Mutational analysis of a nanobody against a PH domain-containing protein

The target is a PH domain-containing protein from Clupeocephala, possibly a single domain of it: HRYVNLFVCKSLSLSLLGGFMFKQWKEKYIVLTVEGSLFVCKDADSPPDQVVVLQSDCHSIVEGKEILDLPRLPPGGRRDCCFALILPQDKFLLLLSDDPDDCRSVWTFSLFMNIALI

The starting nanobody, numbered sequentially and not by an antibody scheme, is: QLQLVESGGGLVQAGGSLRLSCTASGSTLMMGWFRQGPGKEREFVASIIWDNGRTYYVDSVKGRFTISRDNAKNTLYLQMNSLKSEDTAVYYCAALPREGSKYPVHWGKGTRVTVSS

Predicted starting complex, target first:
């Protein structure tokens, strides 16, 4: 395995092309790789069902306080535990952690790898 | 502009140890080490989130390398133990500055590590 860290968090994938319909938050395992990819997985050993190459697929990374149209959070969810990856074609990957320290760590590392890896 | 100065590289026998240092001229959100071996692309080695001390390592160095920081000195360390010839590379310090820059990751000039068999 070529990943740097594994987080358990909830995710919501959104698309502006089809409008914002009611979407369910899903529990996912987030894997950050040494190649600068973020994998969204069903569990720790499953192949990813979504891959974001941070350098090429991610236009920007926005922390929770900067998200203007934040969807309703699941019970116990907090804005300071969210961040979003802004993807091509007006798509968003919104991530929510149970722990603000995990959220900040994933956000900080994702930003670092988004820029450090050419 | 944030400046990064690495030191501690050198020639060492396989199985030996070295400690790399990198001093930053200002506050950072994250610092880390990358390396570039002969004829290879630059690769991630390890990083540390400045405020909470969380660390990340590439698998090939886990258990052998330890990244740490000294907040008071704005200095990043990489303790490299059980060195192998495959660890031979120029090691670069990298930092994500805390304060605004449109080109946020800054790089040191590198320090050379040579591991002889």
């Amino acid at each position: 395995h070529r990943y740097v860290n594994l987080f358990v968090c909830k995710s919501l994938s959104l698309s502006l092309l089809g409008g914002f319909m009611f979407k369910q938050w899903k529990e996912k395992y987030i894997v950050l790789t040494v190649e600068g990819s973020l994998f969204v997985c069903k569990d720790a050993d499953s192949p990813p069902d979504q891959v974001v190459v941070l350098q090429s697929d991610c236009h920007s990374i926005v922390e929770g306080k900067e998200i203007l149209d934040l969807p309703r959070l699941p019970p116990g969810g907090r804005r300071d535990c969210c961040f979003a990856l802004i993807l091509p074609q007006d798509k968003f990957l919104l991530l929510l952690s149970d722990d603000p320290d995990d959220c900040r760590s994933v956000w900080t590392f994702s930003l670092f790898m988004n820029i450090a890896l050419i | 502009q944030l400046q990064l100065v690495e030191s501690g590289g050198g020639l060492v026998q396989a199985g030996g140890s070295l400690r790399l240092s990198c001093t930053a001229s200002g506050s950072t959100l994250m610092m880390g080490w990358f390396r570039q071996g002969p004829g290879k692309e630059r690769e991630f080695v390890a990083s540390i989130i400045w405020d909470n001390g969380r660390t990340y390592y590439v698998d090939s160095v886990k258990g052998r390398f330890t990244i740490s920081r000294d907040n008071a000195k704005n200095t990043l360390y990489l303790q490299m133990n059980s060195l192998k010839s495959e660890d031979t590379a120029v090691y670069y310090c990298a930092a994500l500055p805390r304060e605004g820059s449109k080109y946020p990751v800054h790089w040191g000039k590198g320090t050379r590590v040579t591991v002889s068999s």

All structures and effects on binding described here are computational predictions, not measurements.

The first candidate carries S47Y, just before the binder's CDR2, and is expected to be a weaker binder than the starting design. S47 only grazes target F109 and F112, and with tyrosine the model finds no reliable placement for the nanobody. There is probably too little room beside these phenylalanines for another ring.

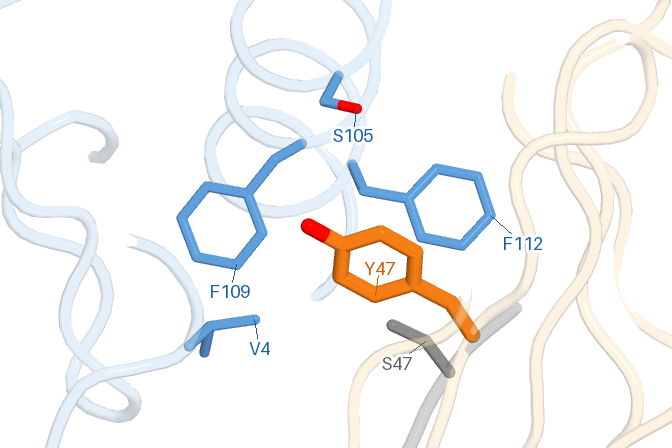
S47Y with target V4, S105, F109 and F112; close-ups show old side chains in gray, new ones in orange and target residues in blue. The close-ups each come from a single predicted structure, whose polar contacts are dashed; the text follows the consensus of the predictions, so the two can differ.

With S47L, computed binding also goes down, and the starting sequence remains the working design. Leucine is chemically suited to target F109 and F112, yet the complex again becomes uncertain, suggesting that small size matters more here than hydrophobicity.

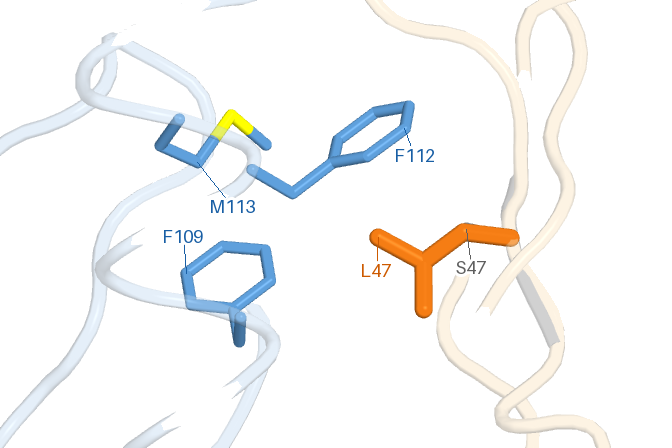
S47L beside target F109, F112 and M113.

Combining L29Q and M31Y in CDR1 with P104I in CDR3 is predicted to be very damaging. The original residues only brush target T108, F112 and I115, respectively, so their contacts hardly explain why no dependable complex emerges. The mutations may instead alter the shape of the loops.

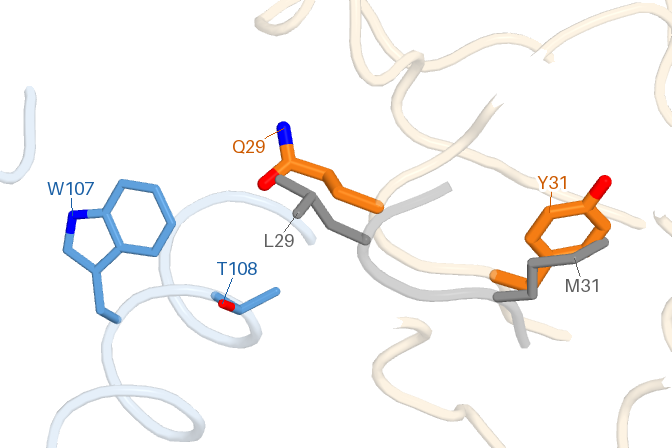
L29Q and M31Y near target W107 and T108.

G32Y, in the strand following CDR1, makes the nanobody far less likely to bind, by the model. G32 lies just within reach of target F112, which binder M30, F34, A94, L96 and V105 surround. The mutant cannot be placed with confidence, plausibly because tyrosine claims the space that the target's ring needs.

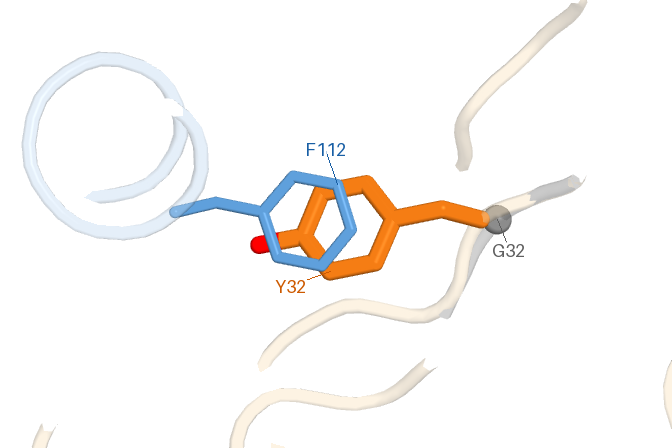
G32Y, overlaid on the earlier design's pose, with target F112.

Computed binding goes down with N52Y in CDR2. The asparagine makes glancing contact with target D101 and S105, whereas the tyrosine candidate has no well-defined binding mode. Such marginal contacts do not explain the loss in this background.

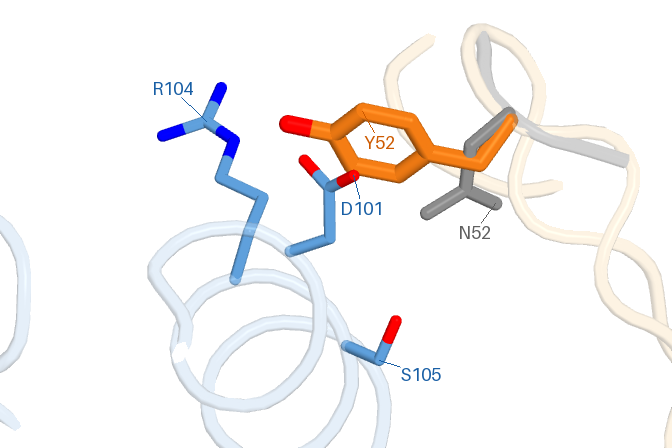
N52Y near target D101, R104 and S105.

The next candidate joins I49Q in CDR2 to P97A and P104V in CDR3, and is expected to be a stronger binder. Q49 lies against target S105 and T108 as isoleucine does, and its amide adds a hydrogen bond to S105. Binder position 97 has no persistent contact before or after, and position 104 still only skims target I115. Elsewhere, binder Y103 settles against target W107, while binder F34 leaves target L117. Removing two prolines may let CDR3 adjust, but no single mutation can be credited. All three enter the working design.

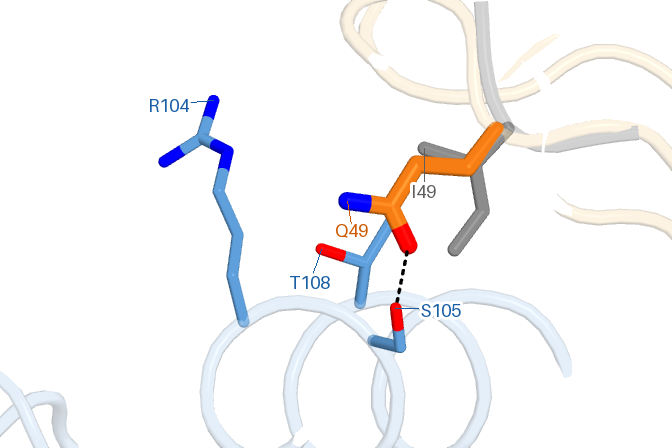
I49Q with target R104, S105 and T108.

Introducing L29S, N52A and V105W, one in each CDR, sends computed binding sharply down. In the working design L29 rests on target W107, N52 brushes target D101 and S105, and V105 fits against target F112, I115 and A116. No reliable complex remains. Tryptophan may be too large for the valine's site, although its effect is not isolated.

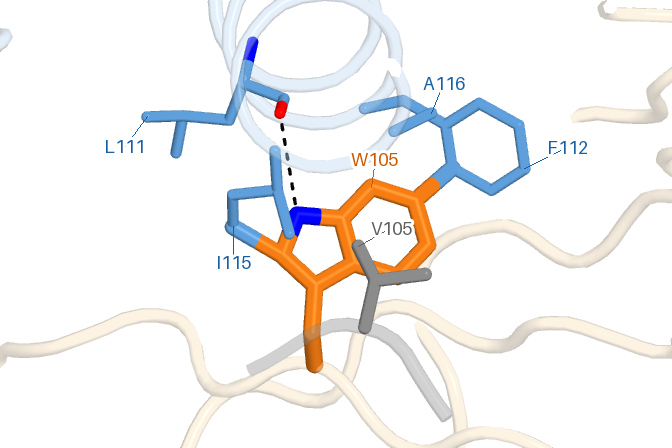
V105W with target L111, F112, I115 and A116.

A candidate with S47D, Q49L and V105W is expected to be a much weaker binder, and its position on the target is unresolved. Aspartate brings a charge to where S47 now meets target F112, and leucine cannot reproduce the hydrogen bond from Q49 to target S105. Burying that charge, or crowding binder position 105, could account for the loss.

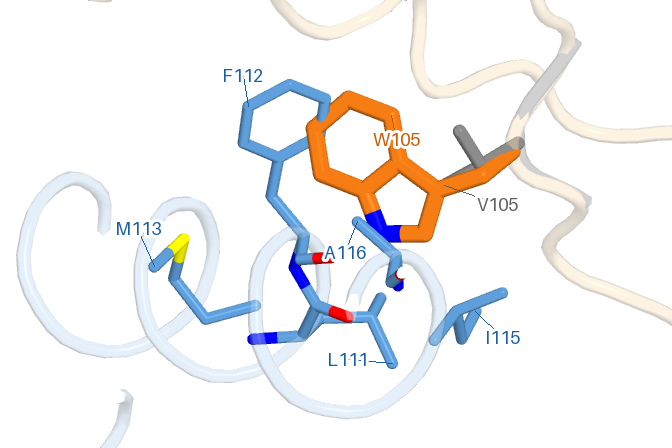
V105W, overlaid on the earlier design's pose, with target L111, F112, M113, I115 and A116.

R54Y in CDR2, together with L96M and V105W in CDR3, is predicted to be severely damaging. Tyrosine cannot keep the salt bridge from R54 to target D102, and methionine replaces a leucine seated on target L111 and F112. The model offers no trustworthy arrangement. V105W is a suspect, being shared with the two preceding candidates, but it is not tested alone.

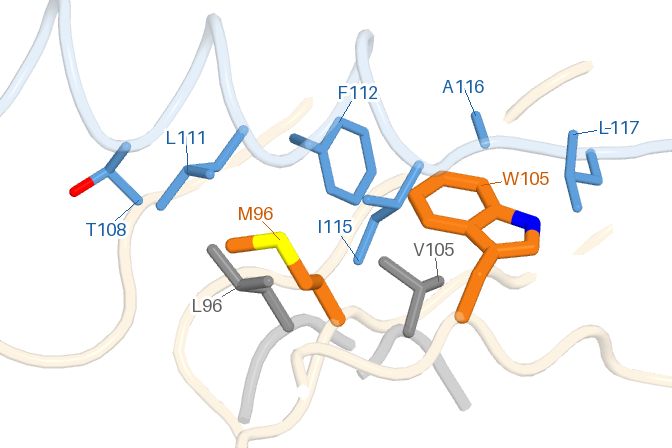
L96M and V105W with target T108, L111, F112, I115, A116 and L117.

With G32A, the nanobody is far more likely to bind, by the model. Glycine makes faint contact with target F112 and alanine has no lasting target contact, so the benefit appears indirect. Binder F34 and R42 gain target I118, and the hydrogen bond of Q49 moves from target S105 to T108, while binder F34 and F44 give up target A116 and M113, respectively. A methyl group may stiffen the strand or fill a small gap that cannot hold tyrosine. G32A joins the working design.

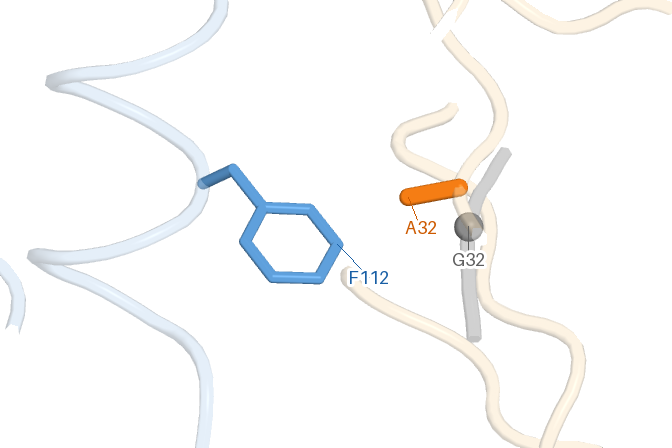
G32A beside target F112.

Computed binding drops steeply when M30W, Q49T and V105F are made together. Beforehand, M30 lies across target T108, F109 and F112, Q49 bonds to T108, and V105 meets target F112, I115 and A116; afterwards the complex is ill defined. Two larger aromatic side chains may overcrowd the surroundings of target F112.

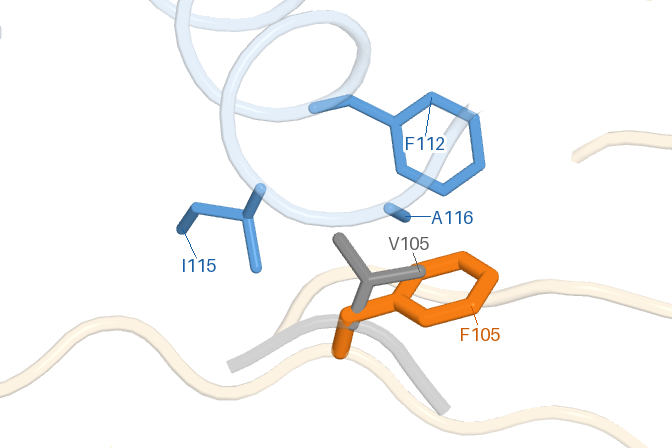
V105F with target F112, I115 and A116.

The combination of N52Y, R54K and Y56R, in and beside CDR2, is predicted to be tolerated, with no clear gain, and is not kept. Y52 exchanges a hydrogen bond to target D101 for packing against D101 and R104. K54 retains the salt bridge to target D102 but not to D99. R56 still reaches target V4, N5 and S105, losing F7 but adding a hydrogen bond to the S105 backbone. This polar region seems to accept alternative pairings, and N52Y is evidently not prohibitive in every context.

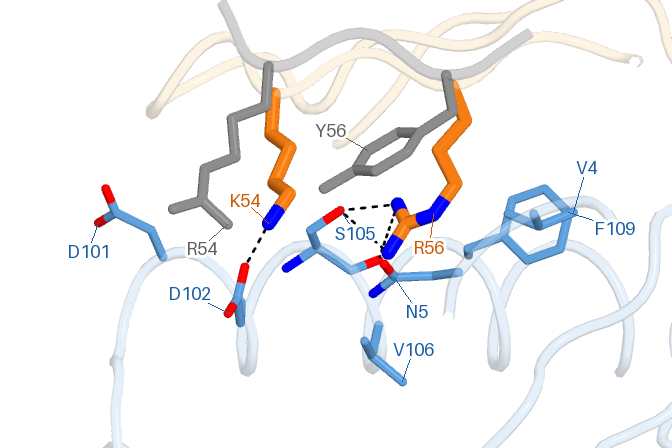
Y56R and R54K with target V4, N5, D101, D102, S105, V106 and F109.

V105L alone is expected to give a much weaker binder. Leucine touches the same target residues as valine, F112, I115 and A116, so its own contacts do not explain the result. However, binder F34 and R42 lose target I118, and binder W107 loses target F112, which now meets binder A32. One extra carbon may be enough to change how the target helix is seated.

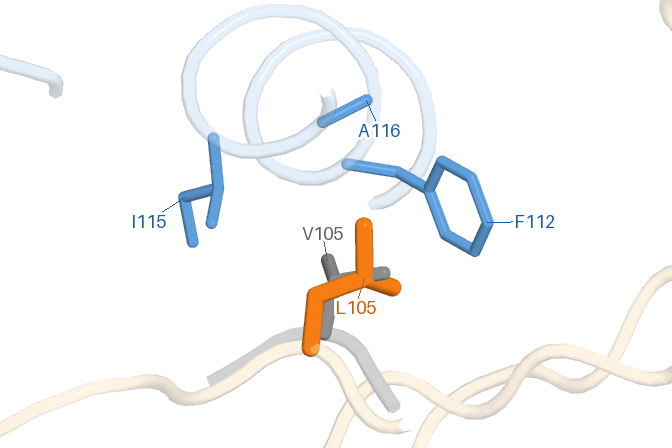
V105L against target F112, I115 and A116.

A candidate bearing D51R in CDR2 with L96I and Y103M in CDR3 is much less likely to bind, by the model, which cannot settle on a complex. In the working design D51 forms a salt bridge with target R104, L96 contacts target T108, L111 and F112, and Y103 hydrogen-bonds to target E63 while lying on target W107 and L111. Charge repulsion and the loss of the tyrosine's ring and hydroxyl could both contribute, as could the reshaped side chain at 96.

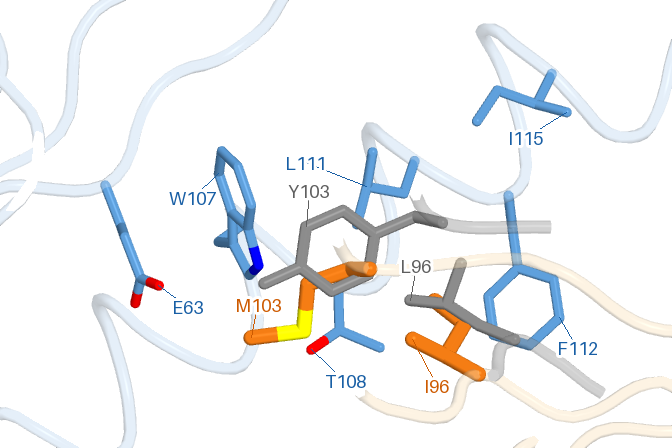
L96I and Y103M with target E63, W107, T108, L111, F112 and I115.

Y56F leaves computed binding essentially unchanged and is not carried forward. Phenylalanine preserves the packing against target V4, N5, F7 and S105 without the hydrogen bond to S105, and binder R54 loses its salt bridge to target D99. Both polar interactions therefore appear dispensable.

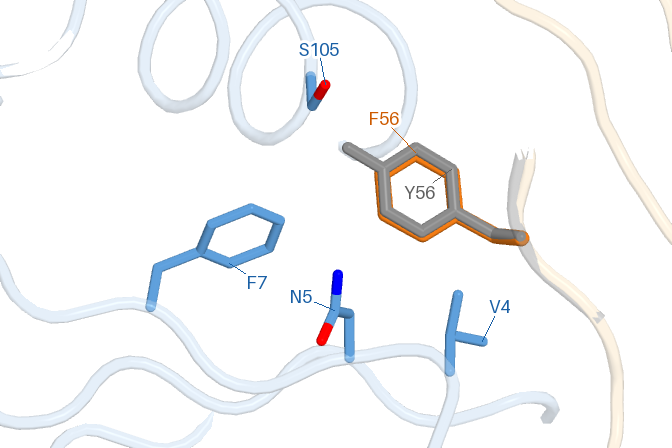
Y56F with target V4, N5, F7 and S105.

On its own, L96I is predicted to be damaging. Isoleucine still meets target T108, L111 and F112, but the nanobody shifts. Binder F34 and R42 part from target I118 and binder F44 from target V34, and new contacts, including a hydrogen bond from Q49 to target D101, apparently do not compensate. Branching next to the backbone probably fits this helix less well.

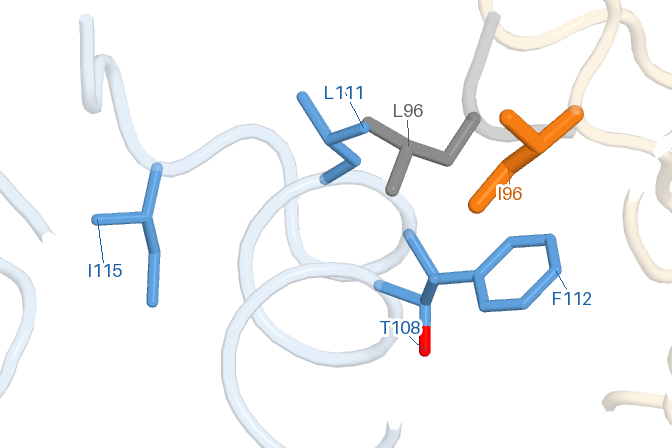
L96I against target T108, L111, F112 and I115.

The reversion Q49I is expected to bind about as well as the working design, which keeps its glutamine. Isoleucine trades the hydrogen bond to target T108 for packing on both S105 and T108, and binder L96 loses touch with T108. A hydrogen bond from position 49 thus seems unnecessary in this background.

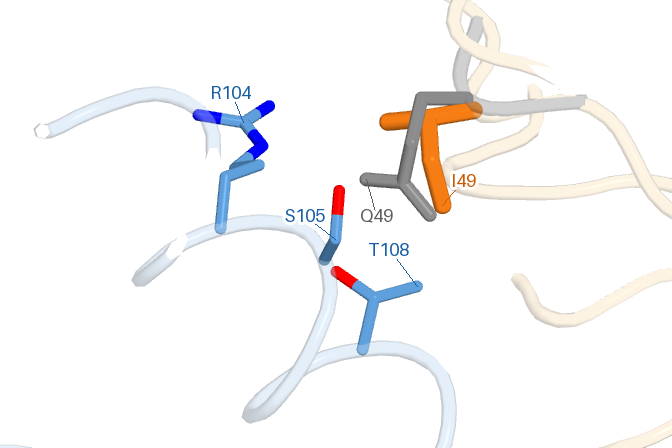
Q49I with target R104, S105 and T108.

When Q49I is accompanied by D51E and the CDR3 mutation R98L, computed binding again stays level, and the working design stands. I49 behaves as before, and E51 maintains the salt bridge to target R104, suggesting that charge matters more than length. R98 only skirts target E63 and E66, so little seems lost when leucine makes no stable contact.

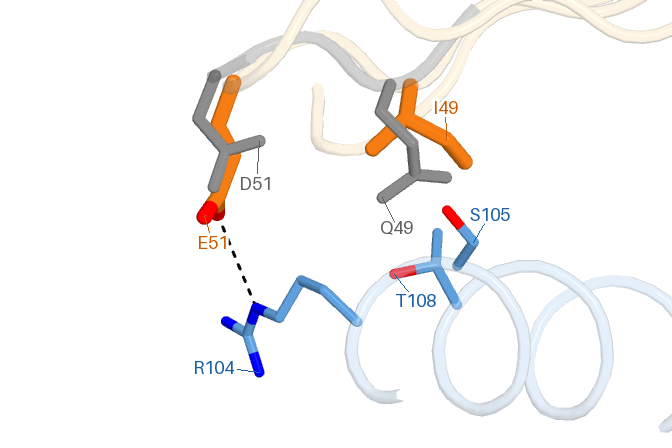
Q49I and D51E with target R104, S105 and T108.

L96V is predicted to be highly damaging. Where leucine spans target T108, L111 and F112, valine reaches only F112. The nanobody moves, with binder F34 losing target M113 and I118 and binder R42 losing I118. Valine branches like isoleucine but is shorter, which may explain its larger penalty.

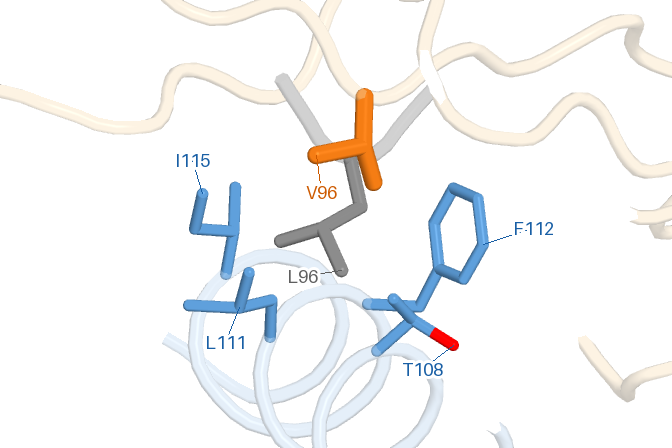
L96V against target T108, L111, F112 and I115.

The best design overall carries G32A, I49Q, P97A and P104V, has a confidently modelled interface, and is expected to be a much stronger binder than the start: QLQLVESGGGLVQAGGSLRLSCTASGSTLMMAWFRQGPGKEREFVASIQWDNGRTYYVDSVKGRFTISRDNAKNTLYLQMNSLKSEDTAVYYCAALAREGSKYVVHWGKGTRVTVSS

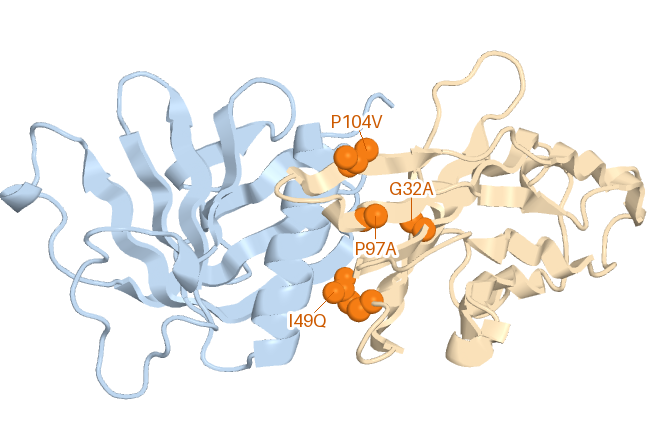
The final complex, with the target in pale blue, the binder in pale orange and side chains that differ from the start as orange spheres.

For this target, the predictions favor a closely fitted hydrophobic surface around F112 and its helix. Binder M30, F34, A94, L96, V105 and W107 all contact that ring, while F44 covers target V34 and F109, and Y103 lies on target W107 and L111. Size and shape appear decisive in this core, where the preferred residues among those tried are alanine at 32, serine at 47, leucine at 96 and valine at 105. Contact of binder F34 and R42 with target I118 accompanies the largest predicted gain and disappears with each single mutation at 96 or 105. Alanine at 97 and valine at 104 are supported only as part of a combination.

The polar rim is more permissive in the model. It accepts either acidic residue at binder position 51 opposite target R104, either arginine or lysine at 54 opposite target D102, glutamine or isoleucine at 49, and tyrosine, phenylalanine or, in combination, arginine at 56. The predictions argue against bulky side chains at 32 and 47, anything larger than valine at 105, and branching near the backbone at 96. Reversing the charge at 51 is also suspect, though it is examined only alongside other mutations.